Mutating a minibinder against a bacterial acyl-CoA thioesterase

Target, acyl-CoA thioesterase: MRFRHPVEVRFRDLDPMGHAHHTLPLIYFEEARAAYWREVAGRSGLEDIDYVIGEVQVRYHGRIRWPARLEVRVRVSHIGHKSIVTEYELRSAEGELLASGRIVQVMYDYRAGRSIPVPHELAERIRAFEGATGPGDPPIGAGGAS

Starting binder: GLRVEVKRARYNGRPVIRTVITYDDGRTIIIEFATPIPRALRGEVAETVERVARQAPSLAEAFRLAAEELERLARQ

This is the structural model for those sequences.
């Protein structure tokens, strides 16, 4: 995963018992996705792209402690006709995997109430950033990608 | 509508508890914890997760409420 976004766990991220809220990985993944779109797609954030969430997958591997400096690693693993699949890893400064995630975004026109194709220029920018192991270039012997 | 399934699974050879919430329109939430949930409680966990997910106004809220209930029940 080439894209890396630093995250610092803040005191306000804790619940009243001093534990990190269980929604924190998803929040951190969403922050990292916004940074990815800004830096890779040249957008001012997710508000420039209409979509709906089709799938949210989060795996909890370890507890998030405070204080901590963490890192979110981000990769677009698949670009379908109307969808983008983004994978995430939340890691400690020591490299320990704390959480992982997979979010499926479906491009969507809210006025028409229907899904739409992924914009060609967006897909090309993402493919150029991700390179040979990115979406649309599966390894030899991989199962069919969409 | 929606369906909830709670089962044992493996991730990279480690046992985990996997909760899958599947909506009739195809949207899906998958939550995995390494902390075990006793087999006798998995039915109750599935029912509790279903109840909170049905009340949620969004996919993100359904995820949050489900994750909170799963951790609460896993501590017992």
């Amino acid at each position: 995963m080439r894209f890396r976004h630093p995250v610092e766990v803040r005191f306000r991220d804790l619940d009243p018992m001093g534990h990190a809220h269980h929604t924190l990985p998803l929040i951190y993944f969403e922050e990292a996705r916004a940074a990815y779109w800004r830096e890779v797609a040249g957008r001012s954030g997710l508000e420039d792209i209409d979509y709906v969430i089709g799938e949210v997958q989060v795996r909890y591997h370890g507890r998030i402690r405070w204080p901590a400096r963490l890192e979110v690693r981000v990769r677009v693993s698949h670009i379908g006709h109307k969808s983008i699949v983004t994978e995430y890893e939340l890691r400690s400064a020591e490299g320990e995997l704390l959480a992982s995630g997979r979010i499926v975004q479906v491009m969507y026109d809210y006025r028409a109430g229907r899904s739409i194709p992924v914009p060609h220029e967006l897909a090309e920018r993402i493919r150029a950033f991700e390179g040979a192991t990115g979406p649309g270039d599966p390894p030899i012997g991989a199962g069919g990608a969409s | 509508g929606l369906r909830v399934e709670v089962k044992r699974a493996r991730y990279n050879g480690r046992p985990v508890i996997r909760t899958v919430i599947t909506y009739d329109d195809g949207r899906t939430i998958i939550i995995e914890f390494a902390t075990p949930i006793p087999r006798a409680l998995r039915g109750e966990v599935a029912e509790t997760v279903e109840r909170v997910a049905r009340q949620a106004p969004s996919l993100a809220e359904a995820f949050r409420l489900a994750a909170e209930e799963l951790e609460r029940l896993a501590r017992q």

Every structure and binding effect described here is a computed prediction, and none comes from measurement.

Mutant 1. The binder's Phe63, in its second helix, rests against the target's Thr23, Leu26 and Val58. Should we worry that p.Phe63Leu might wreck binding? Result: No, it is predicted to leave binding about the same, and the starting design stays. Leucine keeps Leu26 and Val58 but loses Thr23, and the binder's Arg75 loses its hydrogen bond to the target's His19. The aromatic ring seems dispensable.

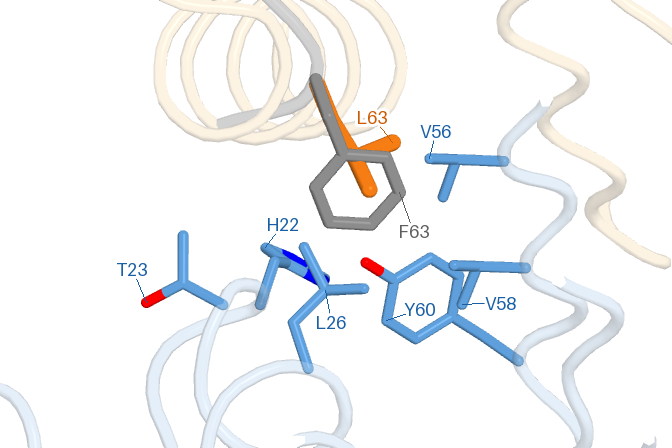
Position 63 in p.Phe63Leu with the target's Thr23, Leu26 and Val58; in close-ups the old side chain is gray, the new one orange and the target's residues blue. Each close-up shows one of several predicted models, with close polar atoms joined by dashes; a bond that most other predictions lack is treated as absent in the text.

Mutant 2. The binder's Ala60, in the same helix, makes no lasting contact with the target. Does p.Ala60Glu give better affinity than the best design so far has? Result: Yes, predicted affinity is better, and the mutation is kept. The glutamate lies near the target's Glu30, a like charge that would ordinarily repel it, so the contacts do not explain the gain.

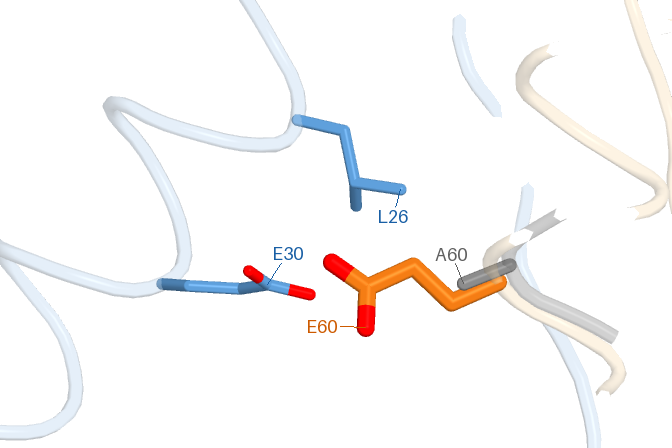
The p.Ala60Glu site with the target's Leu26 and Glu30.

Mutant 3. The binder's Tyr11, in its first strand, touches the target's Arg59 and His61. Ile30, in its third strand, forms backbone hydrogen bonds with the target's Val56 and Val58 and leans on Gln57. Do p.Tyr11Leu and p.Ile30Val together make the binder less effective? Result: Yes, it is predicted to be less effective, and both are dropped. The model cannot place the binder reliably, leaving no contacts to interpret and no way to divide the blame.

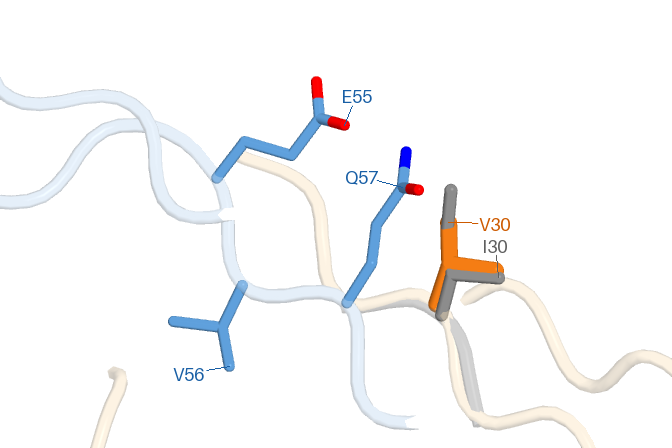
The p.Ile30Val site with the target's Glu55, Val56 and Gln57.

Mutant 4. In the best design so far, Phe63 touches the target's Leu26, Val56 and Val58. Is there reason to fear that p.Phe63Ala might ruin binding? Result: No, it is predicted to enhance binding greatly, and it is kept. Alanine touches only Val56, but other binder residues gain: Thr28 hydrogen-bonds to the target's Glu55, Ile31 meets Val58, and Glu60 forms a salt bridge with Arg33. Phenylalanine and leucine may both be bulky enough to hold the helix off the target, whereas alanine lets it settle.

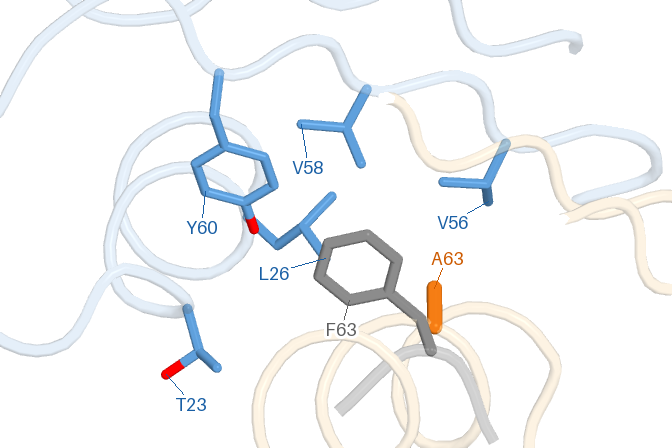
The p.Phe63Ala site with the target's Leu26, Val56 and Val58.

Mutant 5. The binder's Ala67, a helical turn further on, sits against the target's Tyr60. Does p.Ala67Gln improve on the affinity of the best design so far? Result: No, predicted affinity is far poorer, and alanine stays. Glutamine touches the target's His22 as well as Tyr60, while the binder's Glu71 loses its hydrogen bond to the His22 backbone. A longer, polar side chain probably crowds this spot.

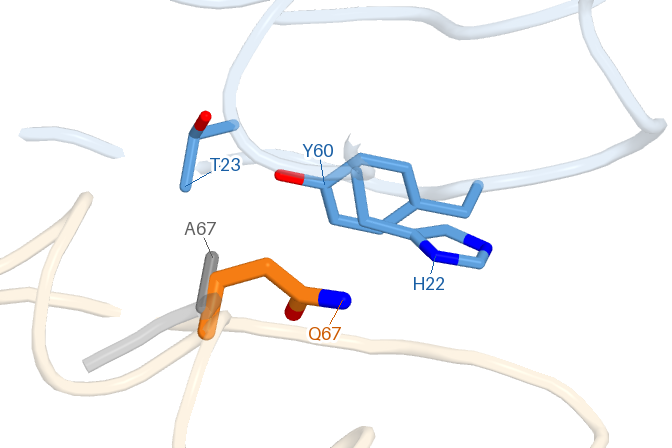
The p.Ala67Gln site with the target's His22, Thr23 and Tyr60.

Mutant 6. The binder's Ile30 pairs through its backbone with the target's Val56 and Val58 and touches Gln57. Does p.Ile30Ser render the binder less effective? Result: No, it is predicted to be about equally effective, and the mutation is not adopted. Serine keeps these contacts, although the binder's Thr28 loses its bond to the target's Glu55. Strand pairing uses main-chain atoms, which may explain the tolerance.

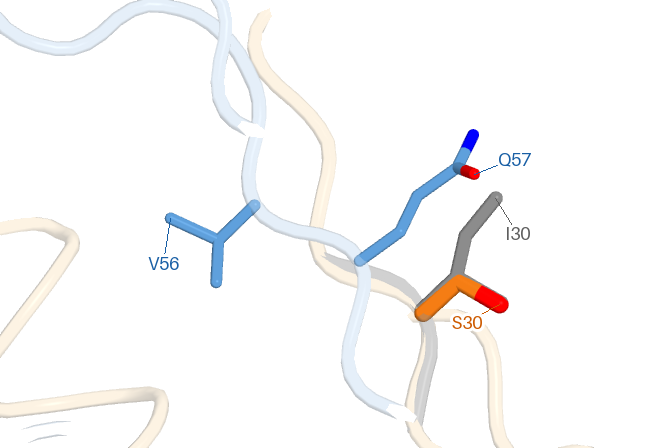
The p.Ile30Ser site with the target's Val56 and Gln57.

Mutant 7. The binder's Ala46, in its first helix, has no regular target contact, while Leu59, in the second, lies across the target's Ile53, Gly54, Glu55 and Val56. Should we worry that p.Ala46Ser with p.Leu59Val might spoil binding? Result: Yes, binding is predicted to worsen, and neither is kept. Ser46 also stays clear of the target, and Val59 reaches only Ile53. Lost packing is a plausible cause, though an effect of serine on the fold cannot be excluded.

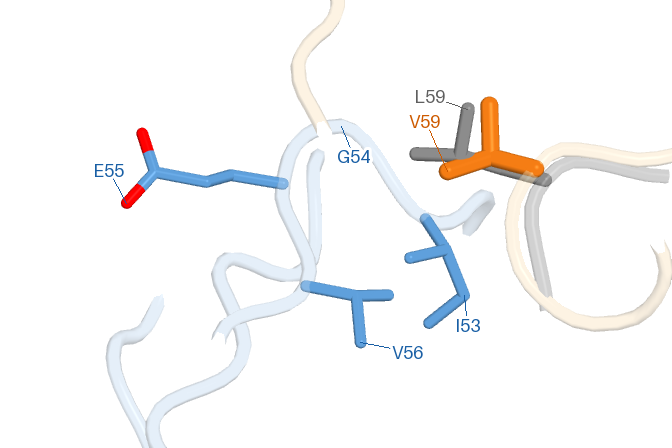
The p.Leu59Val site with the target's Ile53, Gly54, Glu55 and Val56.

Mutant 8. The binder's Glu32, in the third strand, pairs with the backbone of the target's Val58 and Tyr60 and forms a salt bridge with Arg59. Ala34, in the following loop, grazes the target's Tyr60. Do p.Glu32Asp and p.Ala34Gly give better affinity? Result: No, predicted affinity is about equal, and neither is adopted. The contacts at both positions persist, and the binder's Arg18 comes near the like-charged Arg59. The shorter acid apparently still serves as a partner for that arginine.

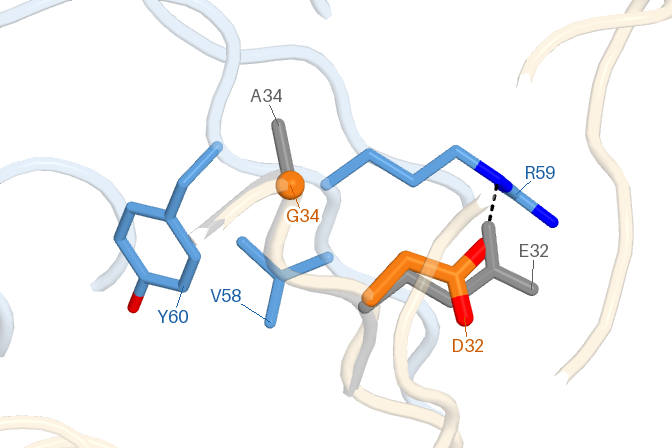
The p.Glu32Asp and p.Ala34Gly sites with the target's Val58, Arg59 and Tyr60.

Mutant 9. The binder's Ile31, in the third strand, nestles against the target's Val58 and Tyr60. Does p.Ile31Thr make the binder less effective? Result: Yes, it is predicted to be far less effective, and isoleucine stays. Threonine touches the same residues, so the contacts alone do not explain the loss. It probably fills less space and puts a hydroxyl in nonpolar surroundings, where burying one is costly.

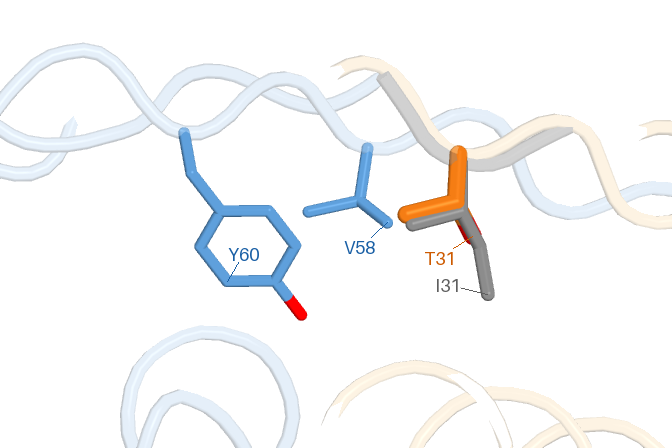
The p.Ile31Thr site with the target's Val58 and Tyr60.

Mutant 10. The binder's Glu60 now forms a salt bridge with the target's Arg33, touches Ile53 and lies near Glu30. Might p.Glu60Lys wreck binding? Result: Yes, binding is predicted to worsen sharply, and glutamate stays. Lysine forms a salt bridge with Glu30 but gives up Arg33 and Ile53. Since glutamate also beats alanine, this site seems to favor an acid, perhaps because Arg33 matters more than Glu30.

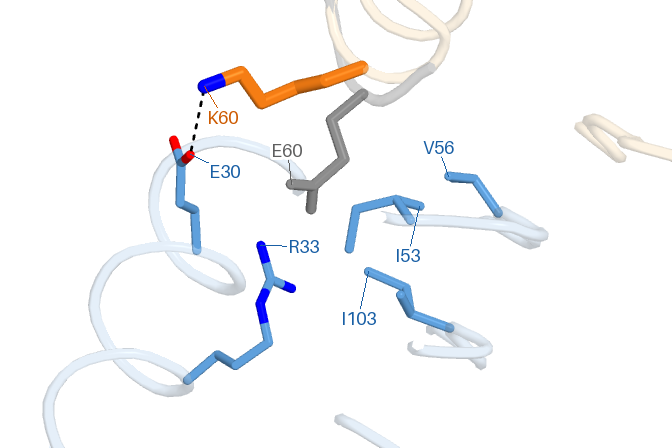
The p.Glu60Lys site with the target's Glu30, Arg33 and Ile53.

Mutant 11. The binder's Ala63 touches the target's Val56, and Arg75, near the end of the same helix, forms a salt bridge with the target's Asp15. Do p.Ala63Met and p.Arg75Tyr raise affinity above that of the best design so far? Result: No, predicted affinity is far poorer, and both are dropped. Methionine reaches the target's Leu26, Val56, Gln57 and Val58, and tyrosine trades the salt bridge for the target's His22 and Arg63. The binder's Arg27 loses touch with Gly54, and its Thr28 and Leu59 with Glu55. Renewed bulk at position 63, the lost charge pair, or both could be responsible.

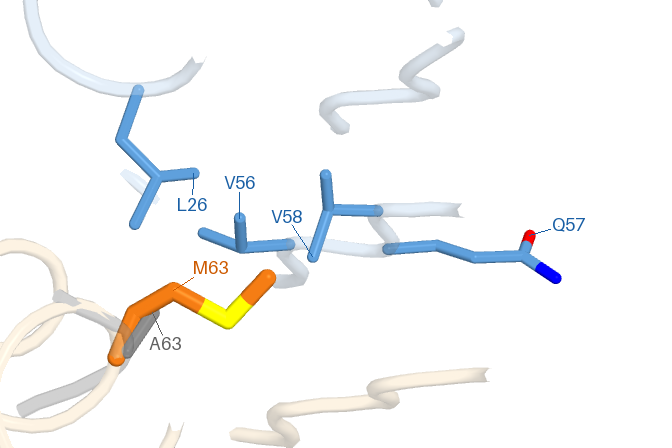
The p.Ala63Met site with the target's Leu26, Val56, Gln57 and Val58.

Mutant 12. The binder's Tyr11 rests on the target's Arg59, and Ala63 on the target's Val56. Do p.Tyr11Gln and p.Ala63Trp render the binder less effective? Result: Yes, it is predicted to be far less effective, and neither is kept. No trustworthy bound arrangement emerges. Tryptophan may be too large for a site that favors alanine, but its effect cannot be separated from the loss of tyrosine.

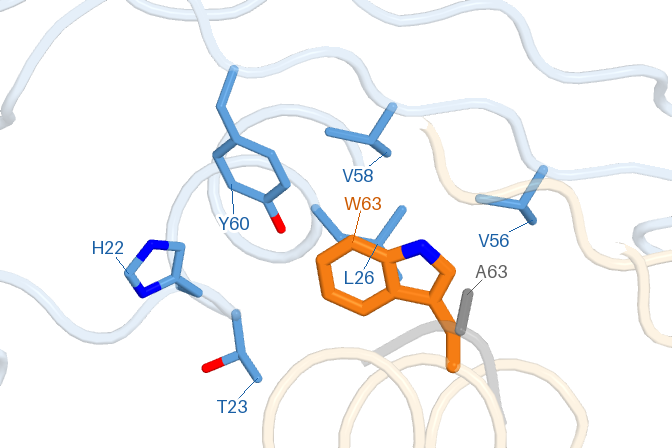
The p.Ala63Trp site with the target's Leu26, Val56, Val58 and Tyr60.

Mutant 13. The binder's Ile30 still pairs with the target's Val56 and Val58 and touches Gln57. Should we worry about p.Ile30Val on its own? Result: No, it is predicted to leave binding about the same, and the best design so far stands. Valine keeps those contacts, though the binder's Thr28 loses the target's Glu55 and Ala67 loses Tyr60. This casts suspicion on p.Tyr11Leu in mutant 3, although that mutant has a different parent.

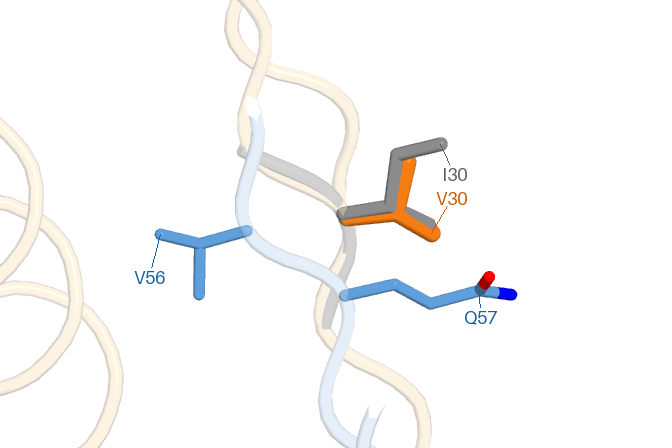
The p.Ile30Val site with the target's Val56 and Gln57.

Mutant 14. The binder's Tyr11 touches the target's Arg59, while Ile29, in the third strand, only brushes the target's Val56. Do p.Tyr11Ile and p.Ile29Asn give better affinity? Result: No, predicted affinity is far poorer, and both are dropped. Each new residue keeps the old contact, but the binder's Ile31 loses the target's Tyr60. Asparagine may unsettle the strand, or isoleucine may be a poor substitute for a ring beside arginine; the pair does not tell us which.

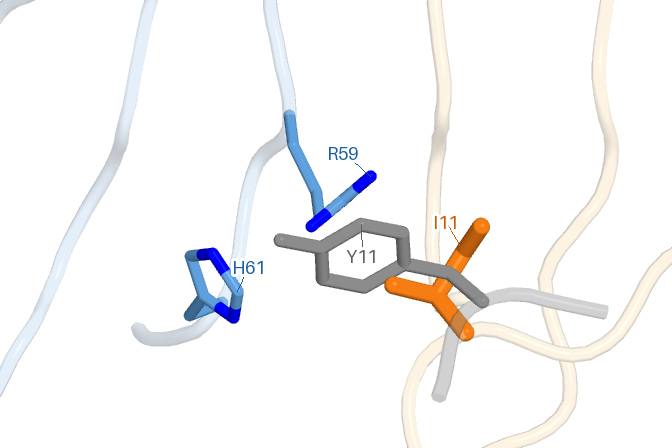
The p.Tyr11Ile site with the target's Arg59 and His61.

Mutant 15. The binder's Glu32 contributes backbone pairing with the target's Val58 and Tyr60 and a salt bridge with Arg59. Does p.Glu32Ala make the binder less effective? Result: Yes, it is predicted to be far less effective, and glutamate stays. Alanine keeps the pairing and still touches Arg59, but the salt bridge is gone. With aspartate tolerated in mutant 8, negative charge appears to matter more than length.

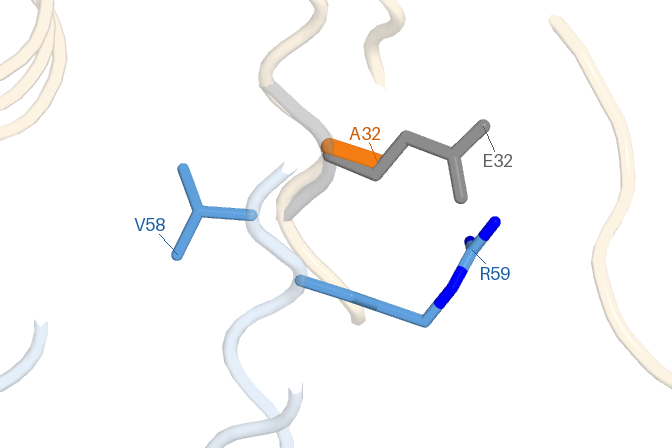
The p.Glu32Ala site with the target's Val58 and Arg59.

Mutant 16. The binder's Glu68, in the second helix, leans on the target's Thr23. Is there reason to fear that p.Glu68Thr might damage binding? Result: No, predicted binding is about unchanged, and the mutation is not adopted. Threonine only skims Thr23, and the binder's Arg75 comes near the target's like-charged Arg63. The Thr23 contact seems to contribute little in this design.

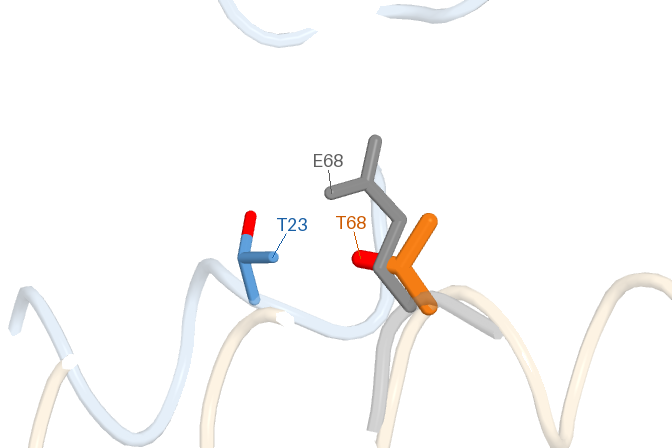
The p.Glu68Thr site with the target's Thr23.

Mutant 17. The binder's Asn12, in a loop, has no persistent target contact. Its Glu71, in the second helix, touches the target's His22 and hydrogen-bonds to that residue's backbone. Do p.Asn12Glu and p.Glu71Ser give better affinity than the best design so far has? Result: Yes, predicted affinity is better, and both are kept. Glu12 remains free of the target, Ser71 touches and hydrogen-bonds to His22, and the binder's Glu68 gains hydrogen bonds to the target's His21 and the His22 backbone. The small serine may make room for Glu68, but neither mutation is tested alone.

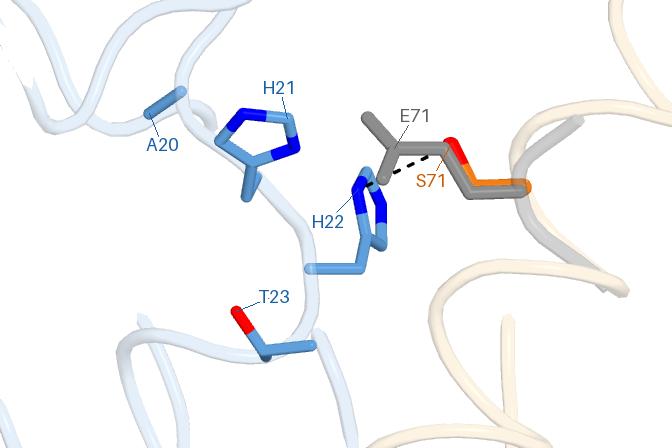
The p.Glu71Ser site with the target's His21, His22 and Thr23.

Mutant 18. The binder's Leu59 covers the target's strand from Ile53 to Val56. Does p.Leu59Tyr render the binder less effective? Result: Yes, it is predicted to be far less effective, and leucine stays. Tyrosine keeps Ile53 and Val56 and hydrogen-bonds to the Val56 backbone, but loses Gly54 and Glu55. The binder's Ala63 also loses Val56, and Glu68 its bond to His21. The ring may displace the helix, and with valine also faring worse in mutant 7, leucine's size and shape seem the best fit.

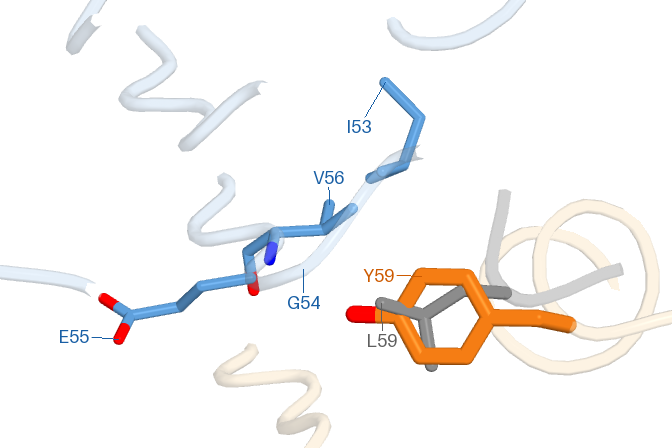
The p.Leu59Tyr site with the target's Ile53, Gly54, Glu55 and Val56.

The best design overall is mutant 17, which carries p.Asn12Glu, p.Ala60Glu, p.Phe63Ala and p.Glu71Ser. It is predicted to bind far better than the starting design, with a confidently modelled interface.

Final binder: GLRVEVKRARYEGRPVIRTVITYDDGRTIIIEFATPIPRALRGEVAETVERVARQAPSLEEAARLAAEELSRLARQ

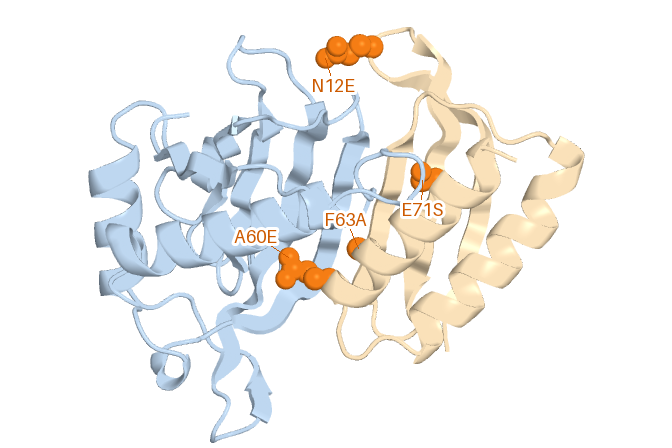
The whole final complex, with the target pale blue, the binder pale orange and the side chains that differ from the start as orange spheres.

What does this target want from a binder? The predictions favor a strand that pairs with the target's Gly54 to Tyr60 through the backbone of binder positions 28, 30 and 32. Position 30 tolerates valine or serine, but position 31 favors hydrophobic isoleucine against the target's Val58 and Tyr60, and position 32 an acid facing Arg59. Tyr11 is prudent to keep: every mutant replacing it fares worse, though each also carries another mutation.

On the binder's second helix, the predictions favor leucine at 59, glutamate at 60 toward the target's Arg33, and alanine at 63 and 67. Polar residues suit the far end, where Glu68 and Ser71 meet the target's His21 and His22 and Arg75 pairs with Asp15, although their separate contributions are uncertain. The predictions argue against bulk at 63 or 67, a ring at 59, a polar residue at 31, a positive charge at 60 and loss of the acid at 32. On this surface, a side chain that touches more of the target need not improve predicted binding.